The target was a DUF4259 domain-containing protein from Moraxellaceae, possibly a single domain of the full protein. Its site combined the N-terminal loop with nearby helices and loops rich in acidic residues.

Target sequence: MGAWGTGIFEDDTALDAMEEAMDSTVQDFLQQVLMTADDEEYLEYDRAHQIIIAGVILDYLLNGTVYEQNDETFAQWLDQQSRDSVDQFKPAVLAGLKVVLSDQSELNELWQENSMEYPNWRANVEGMIARLED

Starting design, a helical minibinder of 71 residues: SEEERRRRREELESEAAFLVALMKYLVRKYEETAEEGDSAEQIAEMRKIAEYFADMLARYLAVLRELRELQ

This is the structural model for those sequences.
Amino acid sequence: MGAWGTGIFEDDTALDAMEEAMDSTVQDFLQQVLMTADDEEYLEYDRAHQIIIAGVILDYLLNGTVYEQNDETFAQWLDQQSRDSVDQFKPAVLAGLKVVLSDQSELNELWQENSMEYPNWRANVEGMIARLED
Amino acid sequence: SEEERRRRREELESEAAFLVALMKYLVRKYEETAEEGDSAEQIAEMRKIAEYFADMLARYLAVLRELRELQ
């Protein structure tokens, strides 16, 4: 299954990042994502999705935001996670999300090829940023 | 209507461009994964990328067929 819509979970690579998070703790996943995001001048497609999933996790744990998700396993995993020290990741995840929307982002460049749907995809990430900044 | 047909054509053309770009990324990712080695984990990842590519190609061909029907 490829990318079939503009929703956060409508991409196989996003689902891969979700599964990677569930194979660890929220703190370990967030720390790993931030380490890899800082290593490159160019943000690759799969790393952009990891940052977006980190944003989903933070928005749920800090704000109670529920993203549309048909996978009950992810919802159960989120409910089991400790909120300890999670807020410390917020500034770095916000910075990463802004890079996802920049000219240094492969995911942004790919979506710009779909000019009709790009505003919808971009708005989803901008909404996440806005909620996390609140 | 003529406006509906024009809008649908524009949607399909934008989707076609996106699918081409995504398929190019998948080829690069496949090659990068193969260069990392040939462990069972890497072979499984390559198989998943190939399935993703096949799905995108099928969608791309369907988009092209629909574009021809709109002519």

The binder's first helix lay against target A3, Y45 and the stretch from E106 to M116, while its second faced the N-terminus, D12 and D16. All structures and binding outcomes here were computed, and none was checked by experiment.

The first design carried D55G in the binder's second helix, where D55 had rested on target M1 and hydrogen-bonded to its backbone. Predicted binding was essentially unchanged, and the swap was not kept. Glycine only grazed M1, which suggested that the hydrogen bond contributed little.

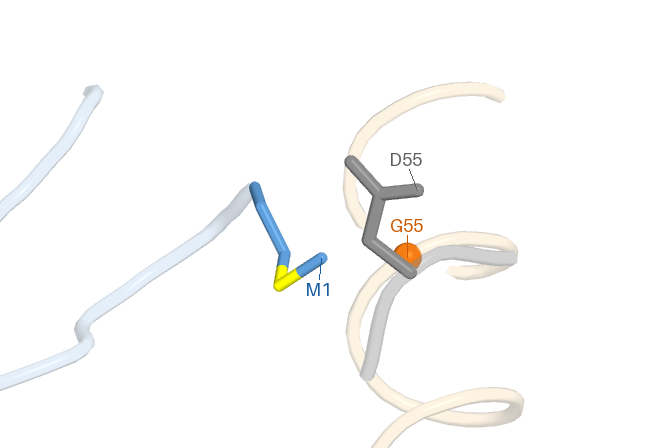
D55G beside target M1, with the old side chain in gray, the new one in orange and target residues in blue. The close-ups each come from a single predicted structure, whose polar contacts are dashed; a bond that most other predictions lack is treated as absent in the text.

E15Q altered a first-helix glutamate that had just brushed target N114. The predicted effect was neutral, so the working design stayed the same. Glutamine made no lasting contact, as might be expected at the edge of the site.

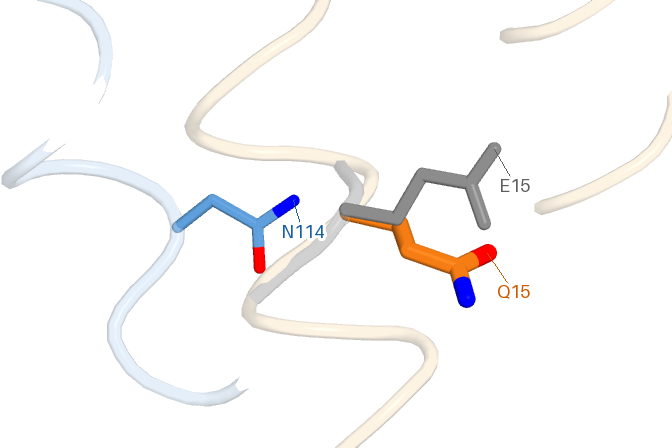
E15Q near target N114.

Next came F18Y, at a first-helix ring nestled against target A3, L110, W111 and N114. This design was predicted to bind worse and was dropped. It could not be placed reliably on the target. The added hydroxyl may have crowded the largely nonpolar pocket or been buried without a partner.

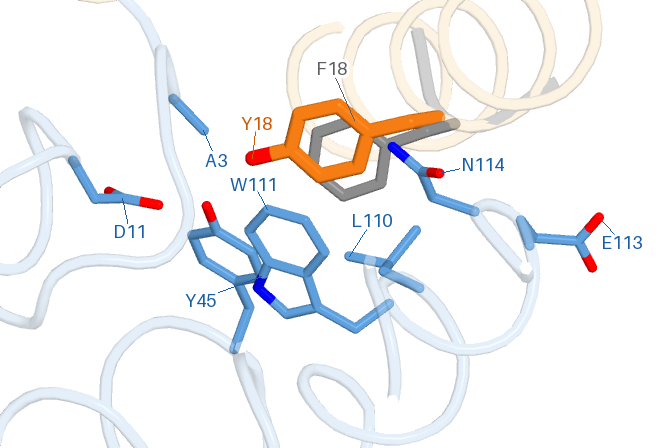
F18Y overlaid on the earlier pose, with target A3, L110, W111 and N114 among the residues drawn.

K29A removed a first-helix lysine that had formed a salt bridge with target D46. The swap was predicted to impair binding, and K29 was retained. The variant's position was uncertain, but alanine could not pair with a carboxylate, and that loss was the likely cost.

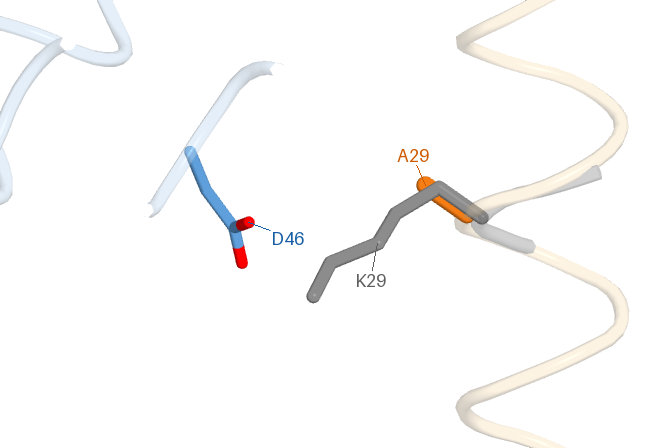
K29A and target D46, superimposed on the earlier pose.

F18L put leucine in place of the ring contacting target A3, L110, W111 and N114. It gave a poorer predicted binder, with no dependable binding geometry, and was set aside. Leucine is hydrophobic but smaller and not flat. Taken with the tyrosine result, this suggested a pocket closely matched to phenylalanine.

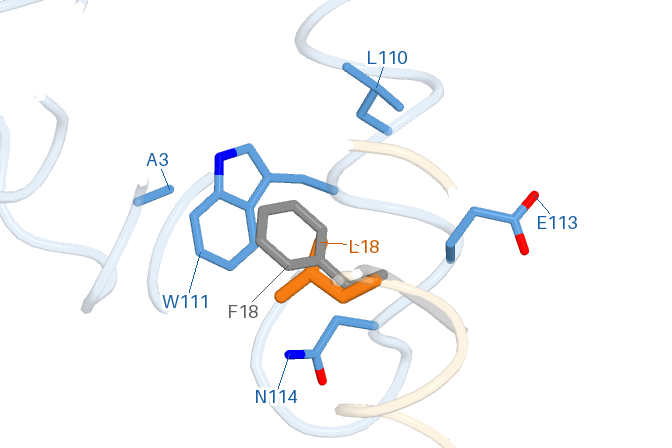
F18L shown in the earlier pose among target A3, L110, W111, E113 and N114.

One helical turn along, L22V shortened a side chain that had leaned on target Y45. The predicted effect was negative, and leucine stayed. No clear binding arrangement emerged. Valine may have fallen short of the tyrosine, and its branching near the backbone also suits a helix less well.

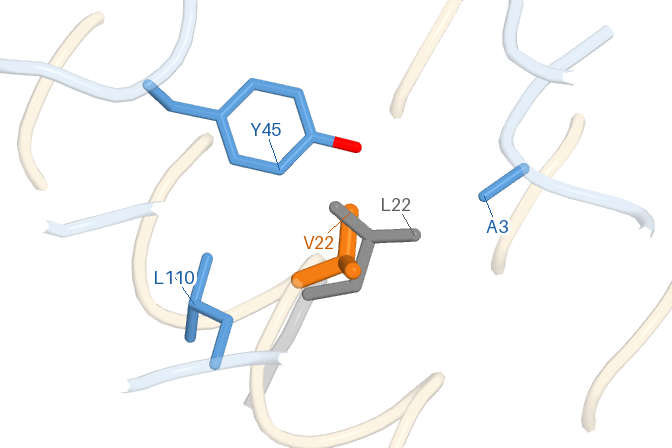
L22V with target A3, Y45 and L110.

The next design paired A21M with K48E. In the first helix, A21 had lightly touched target L110 and E113, while K48 in the second had formed a salt bridge with target D16. The pair was predicted to diminish binding and was discarded. The model gave no trustworthy placement. Methionine might have been too bulky, and glutamate might have been repelled by D16, but the two effects could not be separated.

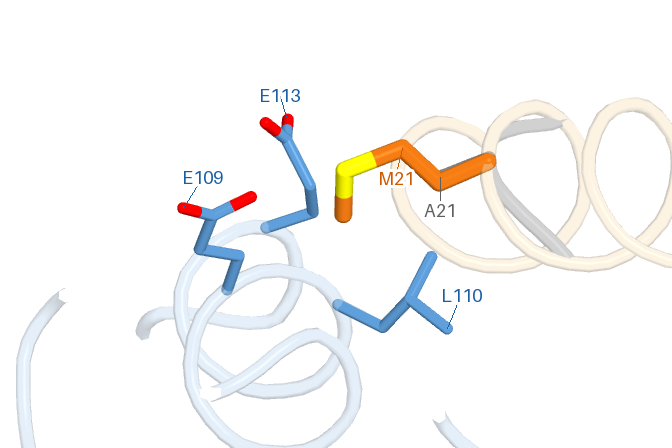
A21M laid onto the earlier pose, near target E109, L110 and E113.

M56T replaced a second-helix methionine that had sat against target G2. This design was predicted to bind better and became the working design. Threonine made only glancing contact with G2, so added packing there did not explain the gain. A shorter side chain may have let the helices settle more comfortably around the target's N-terminus.

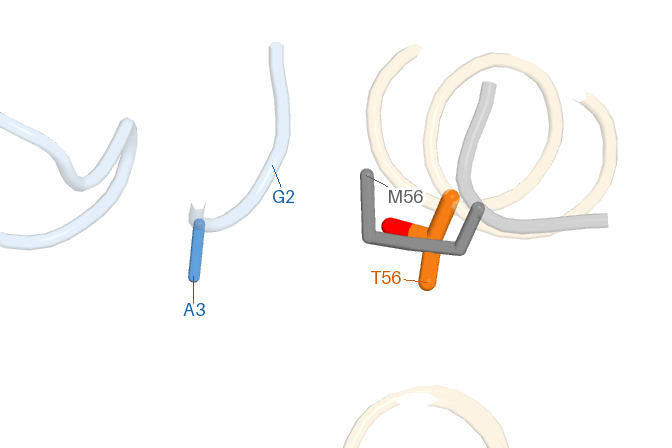
M56T next to target G2 and A3.

L22F and R28N were then made together in the first helix. In the working design, L22 had contacted target A3, Y45 and L110, and R28 had formed salt bridges with E44 and E106. The result was a far poorer predicted binder, and neither swap was kept. Its position on the target was unresolved. Phenylalanine could have overfilled the space, and the short, neutral asparagine could not supply salt bridges, so either or both may have been responsible.

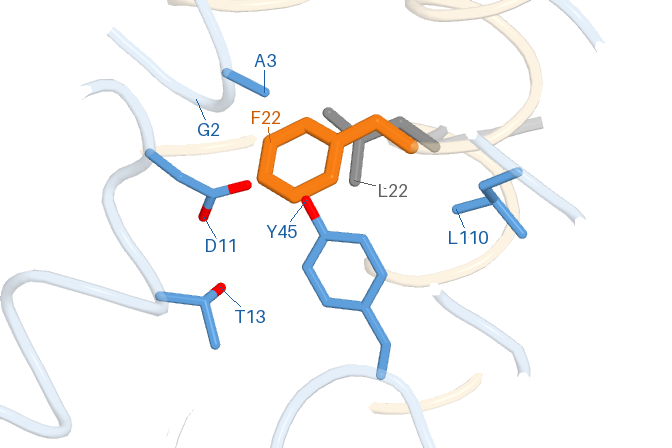
L22F overlaid on the earlier pose, with target G2, A3, D11, T13, Y45 and L110.

Q71N changed the binder's C-terminal residue, which had no stable contact with the target. Predicted binding held level, and the swap was not adopted. Asparagine also stayed clear of the interface.

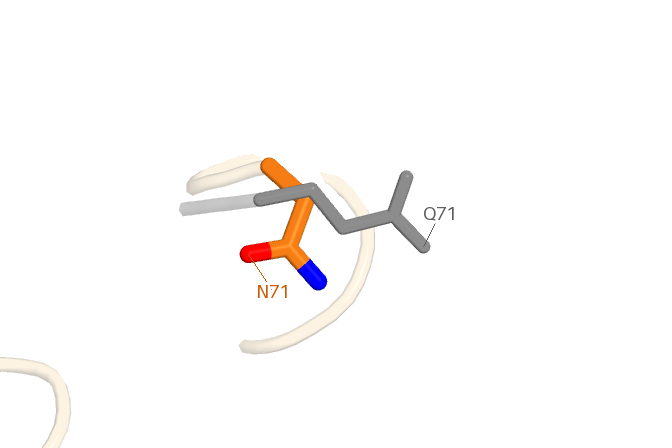
Q71N, with no target residue close enough to draw.

With S14L, the site was a first-helix serine that had lain against target N114 and M116. The swap was predicted to diminish binding and was left out. No reliable complex was obtained. Leucine was probably too large for this spot, and it lacked the hydroxyl of serine, a residue that had hydrogen-bonded to target S115 in the starting design.

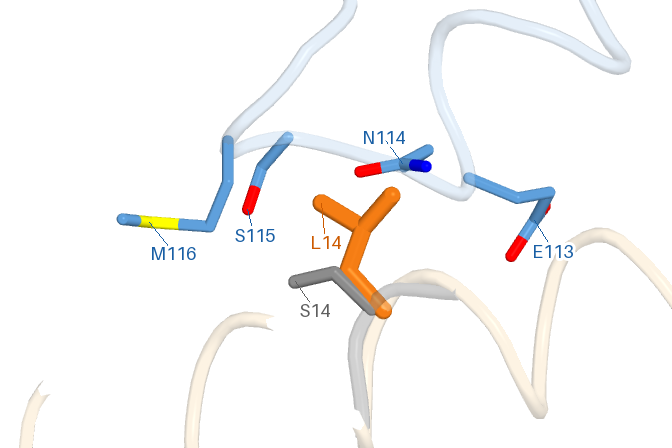
S14L placed in the earlier pose beside target E113, N114, S115 and M116.

A21H introduced a ring where alanine had skimmed target L110 and E113. The predicted effect was strongly negative, and alanine remained. The variant found no convincing placement. The helix probably passed too close to the target for a large side chain, a reading also consistent with the design containing A21M.

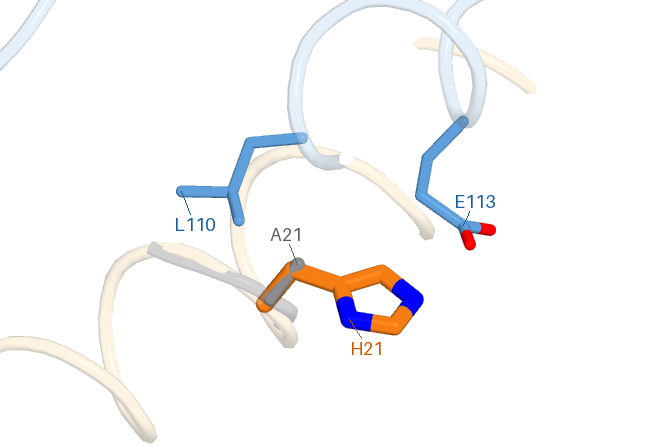
A21H and target L110 and E113, superimposed on the earlier pose.

E51R reversed the charge of a second-helix residue with no persistent target contact. It was predicted to boost binding and joined M56T in the working design. Arginine made no persistent contact either, so direct interactions offered no explanation. Longer-range attraction to the acidic target was one possibility.

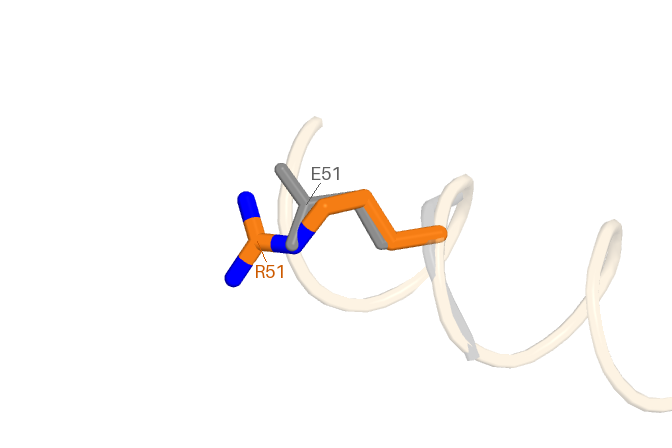
E51R, with no target residue near enough to be shown.

Back in the first helix, A17K lengthened a residue that had rested against target E113. This design was a better predicted binder and was carried forward. Lysine still packed against E113, without a salt bridge. Elsewhere, binder L22 gained contact with target G2, while K29 lost a salt bridge it had been making with E44. A positive charge near E113 may have helped, as may the small shift in packing.

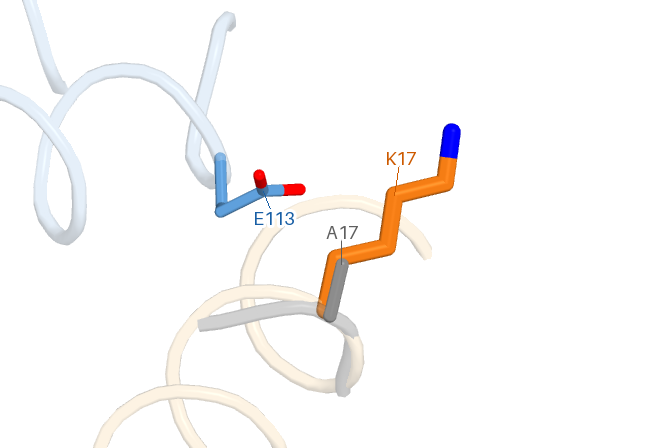
A17K alongside target E113.

E3A removed a charge near the binder's N-terminus, from a residue that had not engaged the target. The swap was predicted to leave binding about the same and was not retained. Alanine made no regular contact either, and the position was probably too remote to matter.

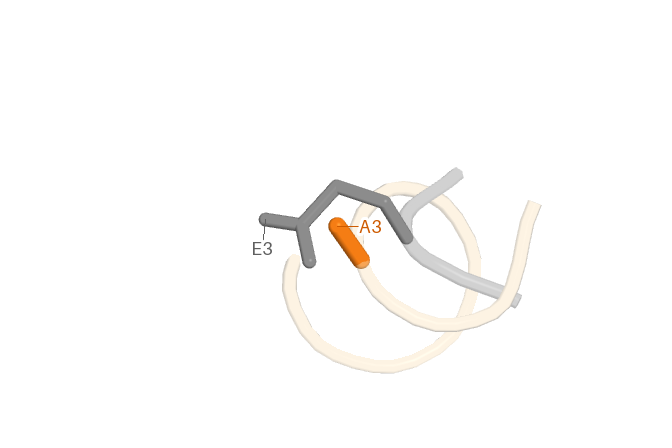
E3A, with no target residue within drawing range.

Another design combined E15A with D55G. Binder E15 had brushed target N114, while D55 had packed on M1, hydrogen-bonded to its backbone and sat near the like-charged D12. Together the swaps were predicted to improve binding, and both entered the working design. A15 and G55 only grazed N114 and M1, respectively, and binder R59 regained a hydrogen bond to the backbone of target A3. Shedding two negative charges may have eased repulsion. However, D55G and E15Q had each been neutral in the starting design, and E15A was never tried alone, so neither swap could be given the credit.

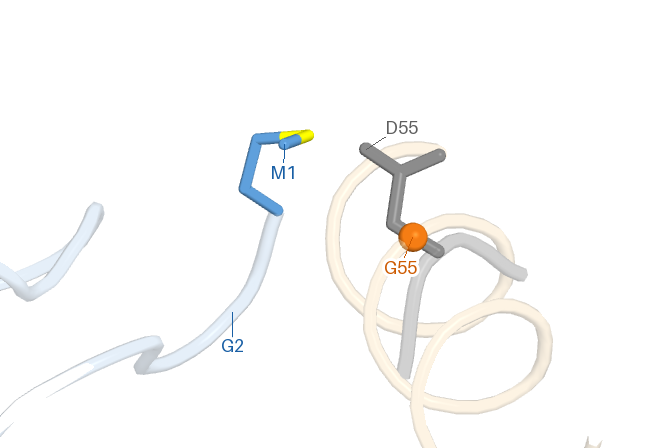
D55G beside target M1 and G2.

That working design was the best overall. It carried E15A, A17K, E51R, D55G and M56T, had a confidently modelled interface, and was predicted to bind far better than the start.

Final sequence: SEEERRRRREELESAAKFLVALMKYLVRKYEETAEEGDSAEQIAEMRKIARYFAGTLARYLAVLRELRELQ

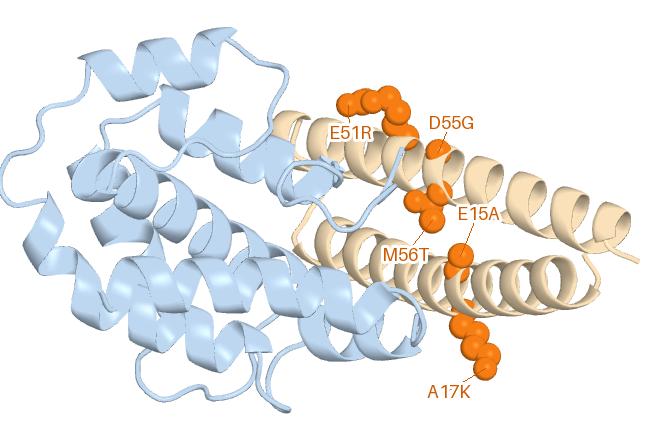
The final complex, with the target in pale blue, the binder in pale orange and the side chains that differ from the start as orange spheres.

The predictions favored a closely fitted core on the binder's first helix: phenylalanine at 18 against target A3, L110, W111 and N114, leucine at 22 against G2, A3, Y45 and L110, and small residues at 14 and 21. Around it they favored positive side chains facing target acids, with K29 at E44 and D46, and K17 beside E113. The binder's R28 paired with E106 and K48 with D16, though neither was changed alone. Its Y25 on Y45 and E106, Y52 on D12 and D16, and R59 on A3 and W4 were also modelled as part of the interface but went untested.

At the margins, the predictions preferred threonine to methionine at 56, arginine to glutamate at 51, and the joint removal of the acids at 15 and 55. They argued against adding bulk at 14 or 21, shortening 22, replacing phenylalanine 18 even with close relatives, and giving up the lysine at 29.